# Designing a nanobody against an ArsR-type helix-turn-helix protein

A phenylalanine in a loop near the end of the chain is the landmark of this site on an HTH arsR-type domain-containing protein. The starting nanobody meets it with both framework and CDR3 residues, and also reaches across the neighbouring helices. All structures and binding effects described here are computed, and none has been measured.

Target sequence: MAFAKTFKALSDPVRRDILILLKDGEKKSAGEISSHFSLTDATISHHLSILKQALLIKQTKEKNYIYYELNISVFEDVMMWFSEFFNKKE

Starting nanobody: QVQLVESGGGLVQPGGSLRLSCAASGFTFSDEVMSWVRQAPGEGFEWVSSISPRGRIRDGDSAKGRFTTSRDDAKNTLYLQMSNLQPEDTGVYYCATILLPPGRGFEYSWGQGTQVTVSS

A model of the two together, with the target as the first chain:
Amino acid sequence: MAFAKTFKALSDPVRRDILILLKDGEKKSAGEISSHFSLTDATISHHLSILKQALLIKQTKEKNYIYYELNISVFEDVMMWFSEFFNKKE
Amino acid sequence: QVQLVESGGGLVQPGGSLRLSCAASGFTFSDEVMSWVRQAPGEGFEWVSSISPRGRIRDGDSAKGRFTTSRDDAKNTLYLQMSNLQPEDTGVYYCATILLPPGRGFEYSWGQGTQVTVSS
């Protein structure tokens, strides 16, 4: 229940690759992120919205520019939670 | 190439203690959640504990109150201090991590395991 948005966010390979890109700890604009993909800016913005709603990334506004960065604490919690499921058969 | 090598297992009497180590290489150890998982003879795998990069620990039911998980990022080493061991704790103990390789799904990486035997 608490992770329904998280599962949706992580189900898409593009969104997983966006998270990998952000693991370096540097905030990045949507344009900078989209430069790593063969996709429209609108498509990348849609992916970023899904990641933001799952709290996996943070959005920061600096005057005329919007930046995104990994929400490190949430990402750690998600990875910790996945590690617990090993002891379950399914 | 990812490598996880467990050590420190052995034979102990009930009530005894052991300290397990896991030497890691081939990935950025300090960035990853590390876990201990065990398998008793004839049983499935049981999650024992996990520790996050920032030192947050979650213990499974078998570990609560008896086992202490720690990490030394400078040595790329994961530890499990086990105390008050009982025969039910007998099994192979594995070091594990979940990696998120680019363009792929989540991938588990495992060590070879170290045997812990609790018997009189």

Numbering is sequential along each chain rather than by an antibody scheme. Every mutation is in the nanobody, and each trial is compared with the parent, the best design up to that point.

## Trial 1

Q: What do I57S in CDR2 and F106D in CDR3 do?

A: Predicted affinity falls sharply, and no reliable pose emerges. In the parent, I57 only grazes target M80, while F106 rests against target L10, M79 and F82. A charge in that hydrophobic patch is the likelier problem, though the mutations are not separated.

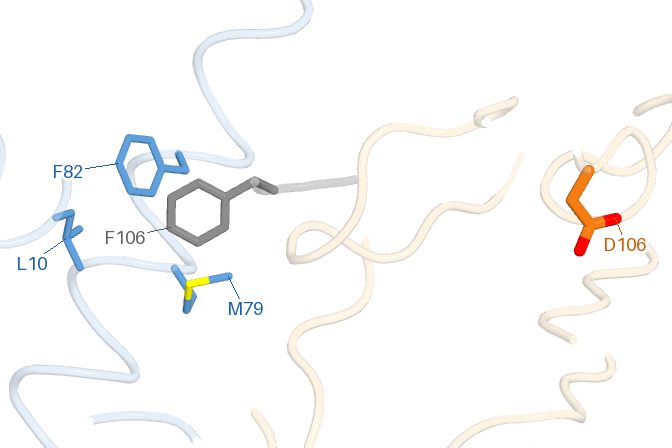
F106D, overlaid on the parent's pose near L10, M79 and F82, with the old side chain gray, the new one orange and target residues blue. These views use one predicted model apiece and draw its polar contacts as dashes; the text counts only contacts that most of the models share.

## Trial 2

Q: How do R54N in CDR2 and P102G in CDR3 fare?

A: The pair ranks far lower, with no dependable binding mode. R54 forms a salt bridge with target E76, which neutral asparagine cannot do. P102 lies against target I20, and glycine removes that surface while loosening the loop. Either could matter.

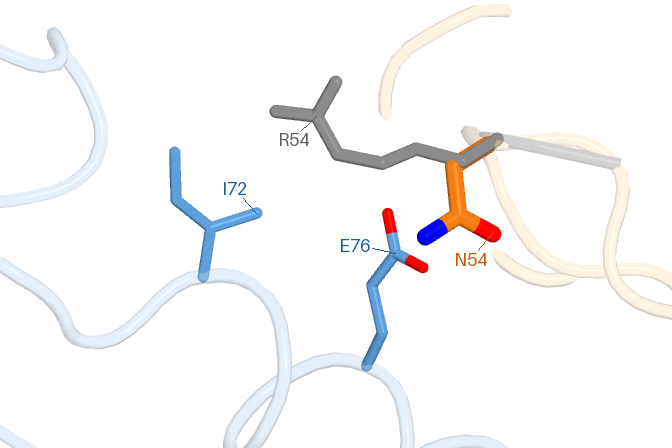
R54N, overlaid on the parent's pose, with target I72 and E76.

## Trial 3

Q: What follows from I98W and Y108Q, both in CDR3?

A: The predicted effect is positive, and this becomes the parent. I98 contacts target M79, F82 and S83, whereas W98 packs against F82 and F86, the landmark phenylalanine, and hydrogen-bonds to the backbone of F82 and F85. Q108 keeps the tyrosine's contact with target F86 and bonds to the N87 backbone. Elsewhere, binder S35 gains a bond to the target's S83 backbone, and binder R56 a salt bridge to target E76. Both new side chains combine packing with hydrogen bonding, so the credit is not clearly either one's.

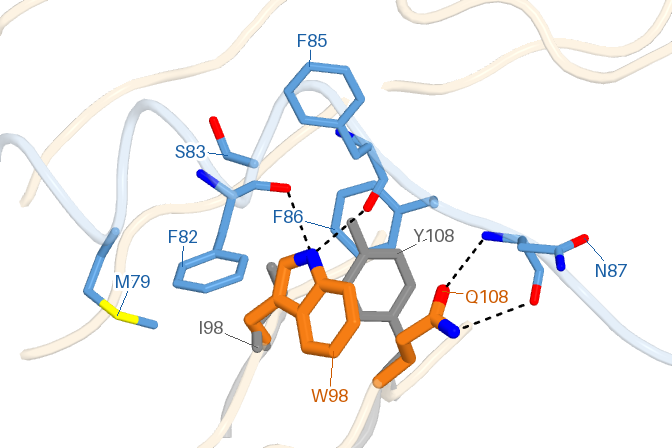
I98W and Y108Q with target F82, F85, F86 and N87.

## Trial 4

Q: What happens with L100K and G103K in CDR3?

A: The predicted effect is strongly negative, and the pose becomes uncertain. L100 sits against target R16, I20 and F75, and G103's backbone hydrogen-bonds to target D17. Lysine at 100 would bring charge beside an arginine and nonpolar side chains, while lysine at 103 may constrain the loop.

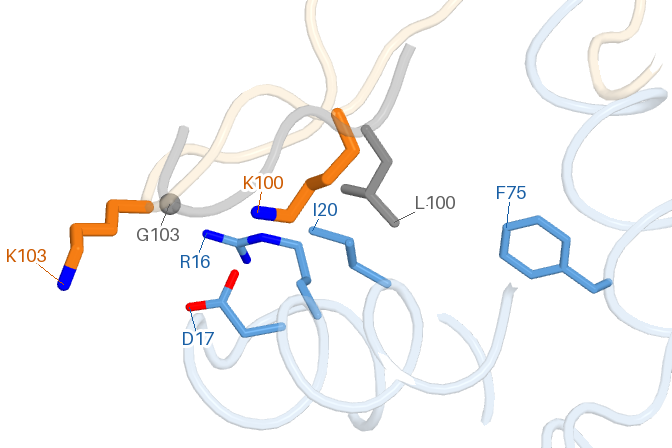
L100K and G103K, overlaid on the parent's pose, with target R16, D17, I20 and F75.

## Trial 5

Q: Does R58K in CDR2 change anything?

A: It is predicted to be harmless but no improvement, so the parent stays. Lysine, also long and positive, keeps the packing with target M80 and the salt bridge to E84. The links that binder S35 and R56 gained in trial 3 disappear at no evident cost.

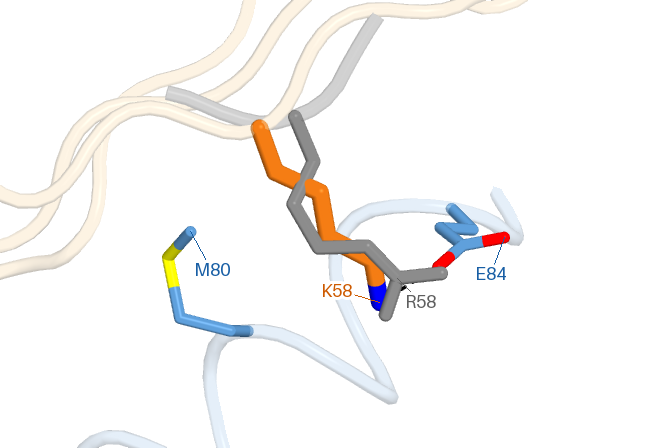
R58K with target M80 and E84.

## Trial 6

Q: What comes of pairing R54N in CDR2 with W98V in CDR3?

A: The variant ranks lower. N54 still hydrogen-bonds to target E76 but gives up the salt bridge and the contact with S73. V98 touches target M79 and F86, losing the tryptophan's F82 packing and backbone bonds. Both losses may count. Since a pose survives here, R54N alone may not explain trial 2.

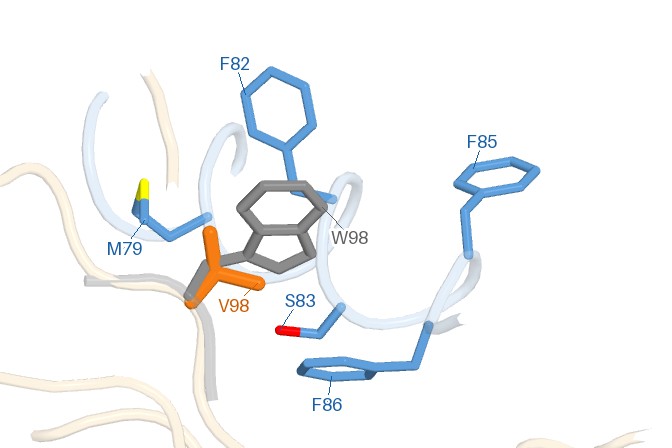
W98V with target M79, F82, F85 and F86.

## Trial 7

Q: How does V33N in CDR1 turn out?

A: Predicted affinity falls steeply. Asparagine contacts target M79 and M80 just as valine does, but binder S50 loses its hydrogen bond to target S83. Burying a polar amide against methionines is probably costly even when the contacts look alike.

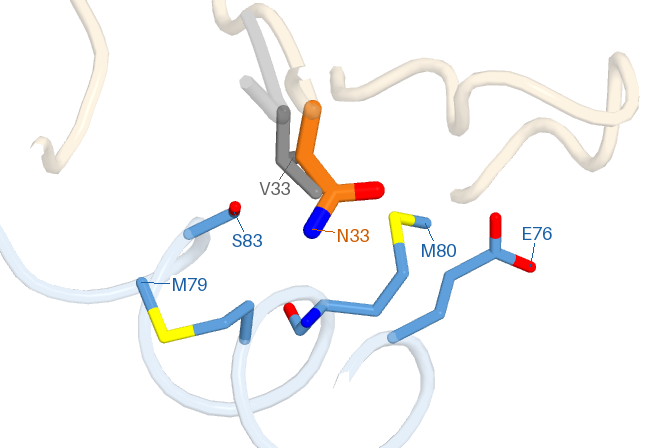
V33N with target M79, M80 and S83.

## Trial 8

Q: What do R56V in CDR2 and G105S in CDR3 do?

A: They are predicted to be very harmful, leaving no trustworthy pose. Valine cannot replace R56's salt bridges to target E76 and D77. G105 only brushes target R16, but the loop may rely on its flexibility, so the cause stays open.

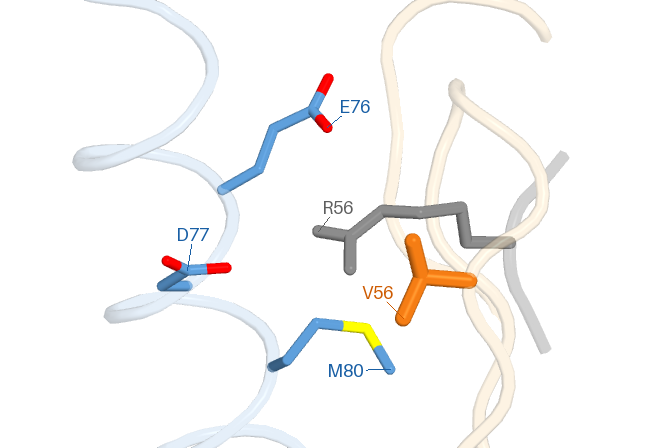
R56V with target E76, D77 and M80.

## Trial 9

Q: What is the effect of W98L in CDR3?

A: The predicted effect is neutral, and W98 stays. Leucine lacks the tryptophan's backbone bonds but packs against target M79, F82 and F86. Binder S35 and V37 lose touch with target F86, while binder Q108 gains a bond to its backbone. Good hydrophobic filling seems sufficient at 98.

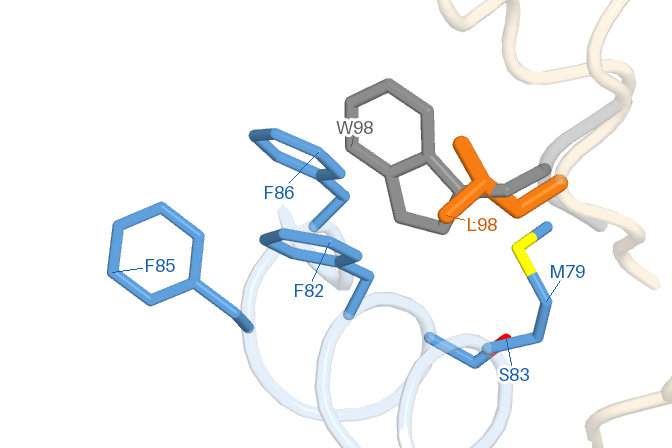
W98L with target M79, F82, F85 and F86.

## Trial 10

Q: How do R56M in CDR2 and T97P in CDR3 fare?

A: This design ranks much lower and has no convincing pose. Methionine is long but lacks the charge that pairs R56 with target E76 and D77. T97 scarcely meets target F86, yet proline could distort the base of CDR3.

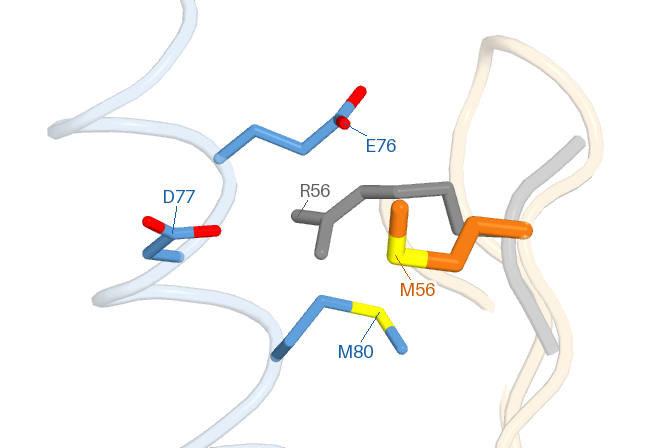
R56M, overlaid on the parent's pose, with target E76, D77 and M80.

## Trial 11

Q: What happens with P102A in CDR3?

A: Predicted affinity falls. Proline packs against target I20, whereas alanine only skims D17 and I20. Binder S35, R56 and W98 also lose polar links to the target. The position seems to need more nonpolar surface, or more rigidity, than alanine offers.

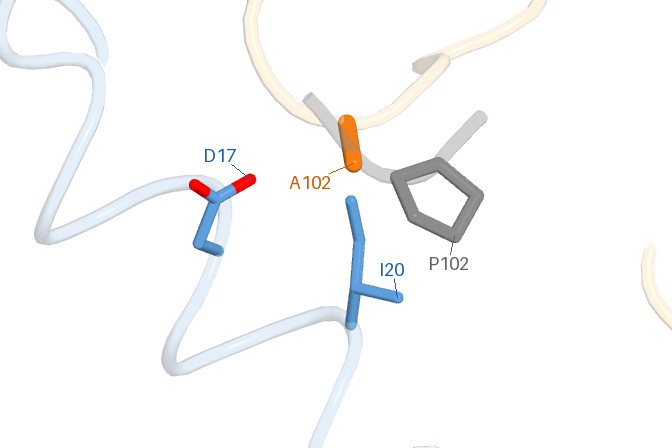
P102A with target D17 and I20.

## Trial 12

Q: What about P101R, next door in CDR3?

A: It is predicted to be helpful and joins the parent. Both proline and arginine make only glancing contact with target I20, so the contacts do not explain the gain.

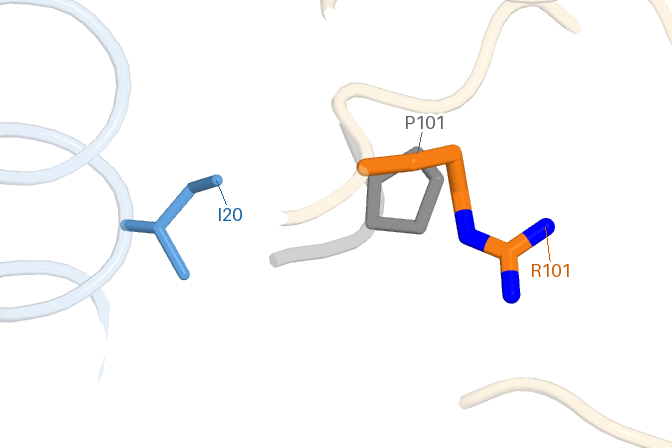
P101R with target I20.

## Trial 13

Q: How does R58K in CDR2 behave alongside R101?

A: It ranks about level with the parent and is not kept. Lysine preserves the packing against target M80 and E84 and the E84 salt bridge, adding a bond to the M80 backbone. These basic side chains again look interchangeable.

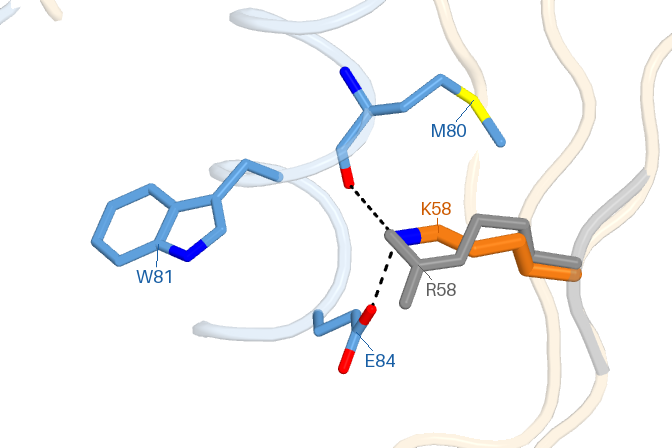
R58K with target M80, W81 and E84.

## Trial 14

Q: What does G105Y in CDR3 do?

A: The predicted effect is negative. Tyrosine packs against target R16, which glycine hardly reaches, and binder R104's backbone gains a bond to it. However, binder L100 loses target F75 and binder F106 loses target R16. The ring appears to push its neighbours out of better positions.

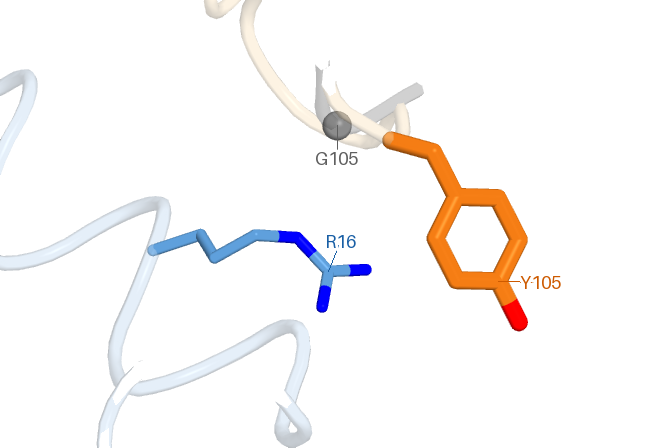
G105Y with target R16.

## Trial 15

Q: How does Q108L in CDR3 turn out?

A: The mutant ranks lower. Leucine still packs against target F86 but cannot hydrogen-bond to the N87 backbone. Binder W47 gains contact with target F86, while binder S35 and S50 lose bonds to the target's S83 backbone and binder Y94 leaves target K88. This suggests that glutamine's amide helps seat the target's loop.

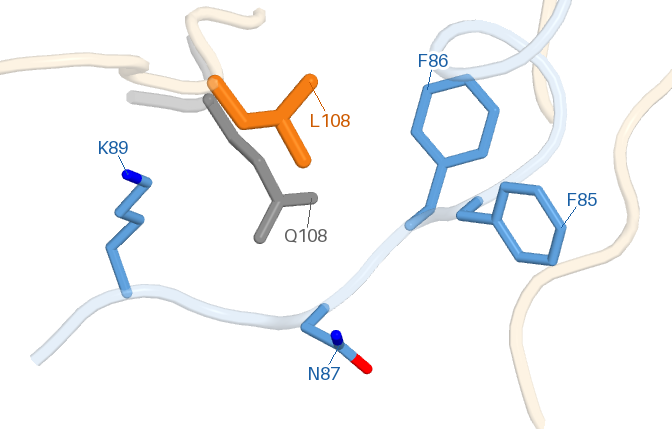
Q108L with target F85, F86 and N87.

## Trial 16

Q: What follows from S50L in CDR2 and L100W in CDR3?

A: Predicted affinity falls a long way, and no pose is credible. Leucine cannot reproduce S50's hydrogen bonds to target S83. Tryptophan may be too bulky for L100's place among target R16, I20 and F75. Crowding is plausible at either position.

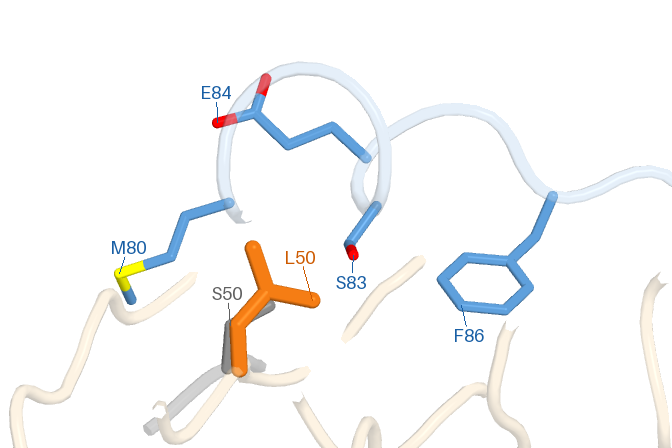
S50L, with target M80, S83, E84 and F86.

## Trial 17

Q: What comes of R56Y in CDR2 with P102M in CDR3?

A: Together they are predicted to be harmless, with no gain, and the parent stands. Y56 gives up the salt bridges to target E76 and D77 and just grazes M80. M102 extends proline's contact with target I20 to D17 and L21. A gain may offset a loss, but R56 is evidently not indispensable in the model.

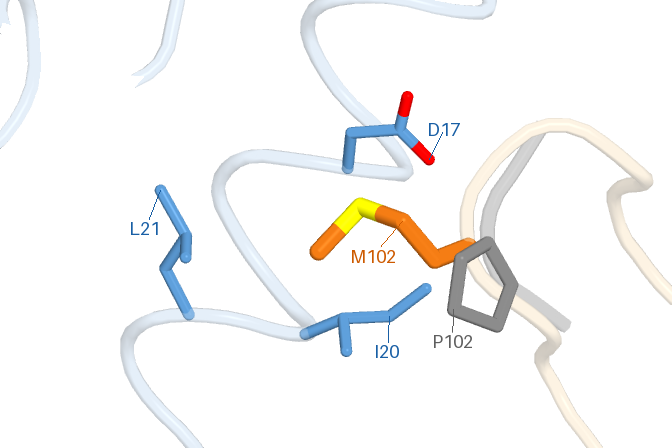
P102M with target D17, I20 and L21.

## Trial 18

Q: How do V33F in CDR1 and R56H in CDR2 fare?

A: The predicted effect is heavily negative. F33 keeps target M79 and M80 and reaches E76, while H56 trades the salt bridges for a hydrogen bond to target E76. Binder S52, P53 and R54 all lose packing contacts. The large ring may wedge CDR2 away, although the lost charge could contribute.

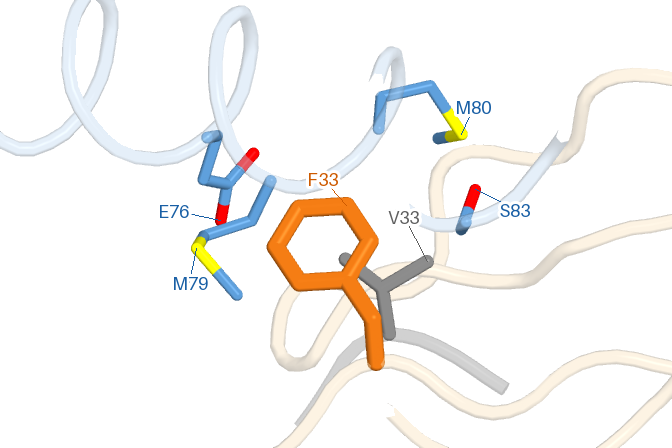
V33F with target E76, M79 and M80.

## Trial 19

Q: What do R58D in CDR2 and P102W in CDR3 do?

A: Predicted affinity rises, and both are kept. W102 spreads from target I20 onto D17, L21 and F37. D58 still touches target M80 but replaces the E84 salt bridge with a close like charge. Binder R56 gains target M80 and loses its E76 bridge, and binder S35 and S50 lose bonds to the target's S83 backbone. The broader hydrophobic contact is the likelier benefit, though neither mutation is tested alone.

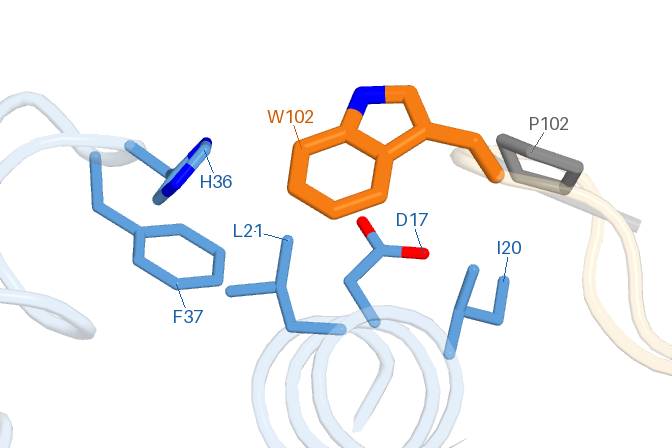
P102W with target D17, I20, L21 and F37.

## What this target wants

The best design carries R58D, I98W, P101R, P102W and Y108Q. It ranks far higher than the start, and its interface is predicted with confidence.

Final nanobody: QVQLVESGGGLVQPGGSLRLSCAASGFTFSDEVMSWVRQAPGEGFEWVSSISPRGRIDDGDSAKGRFTTSRDDAKNTLYLQMSNLQPEDTGVYYCATWLLRWGRGFEQSWGQGTQVTVSS

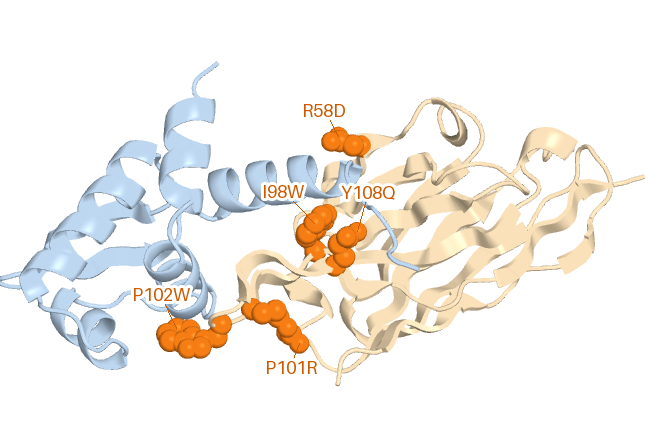
The final complex, with the target pale blue, the binder pale orange and the side chains that differ from the start as orange spheres.

The predictions favor hydrophobic coverage of the target's helices: a small nonpolar residue at binder 33 against target M79 and M80, tryptophan or leucine at 98 against target F82 and F86, and a large side chain at 102 over target I20 and L21. Binder L100 and F106 complete this surface, and binder V37 and W110 help enclose target F86.

Among polar residues, they favor glutamine at 108 for the target's N87 backbone and, for unclear reasons, arginine at 101. Binder S50 facing target S83, and R54 and R56 facing target E76 and D77, are reasonable to keep, although they are only changed in pairs. Binder 58 need not be positive.

They disfavor asparagine at 33, alanine at 102, tyrosine at 105 and leucine at 108. On the weaker evidence of paired mutations, they also argue against charge at 100 or 106 and extra bulk at 33, 50 or 100.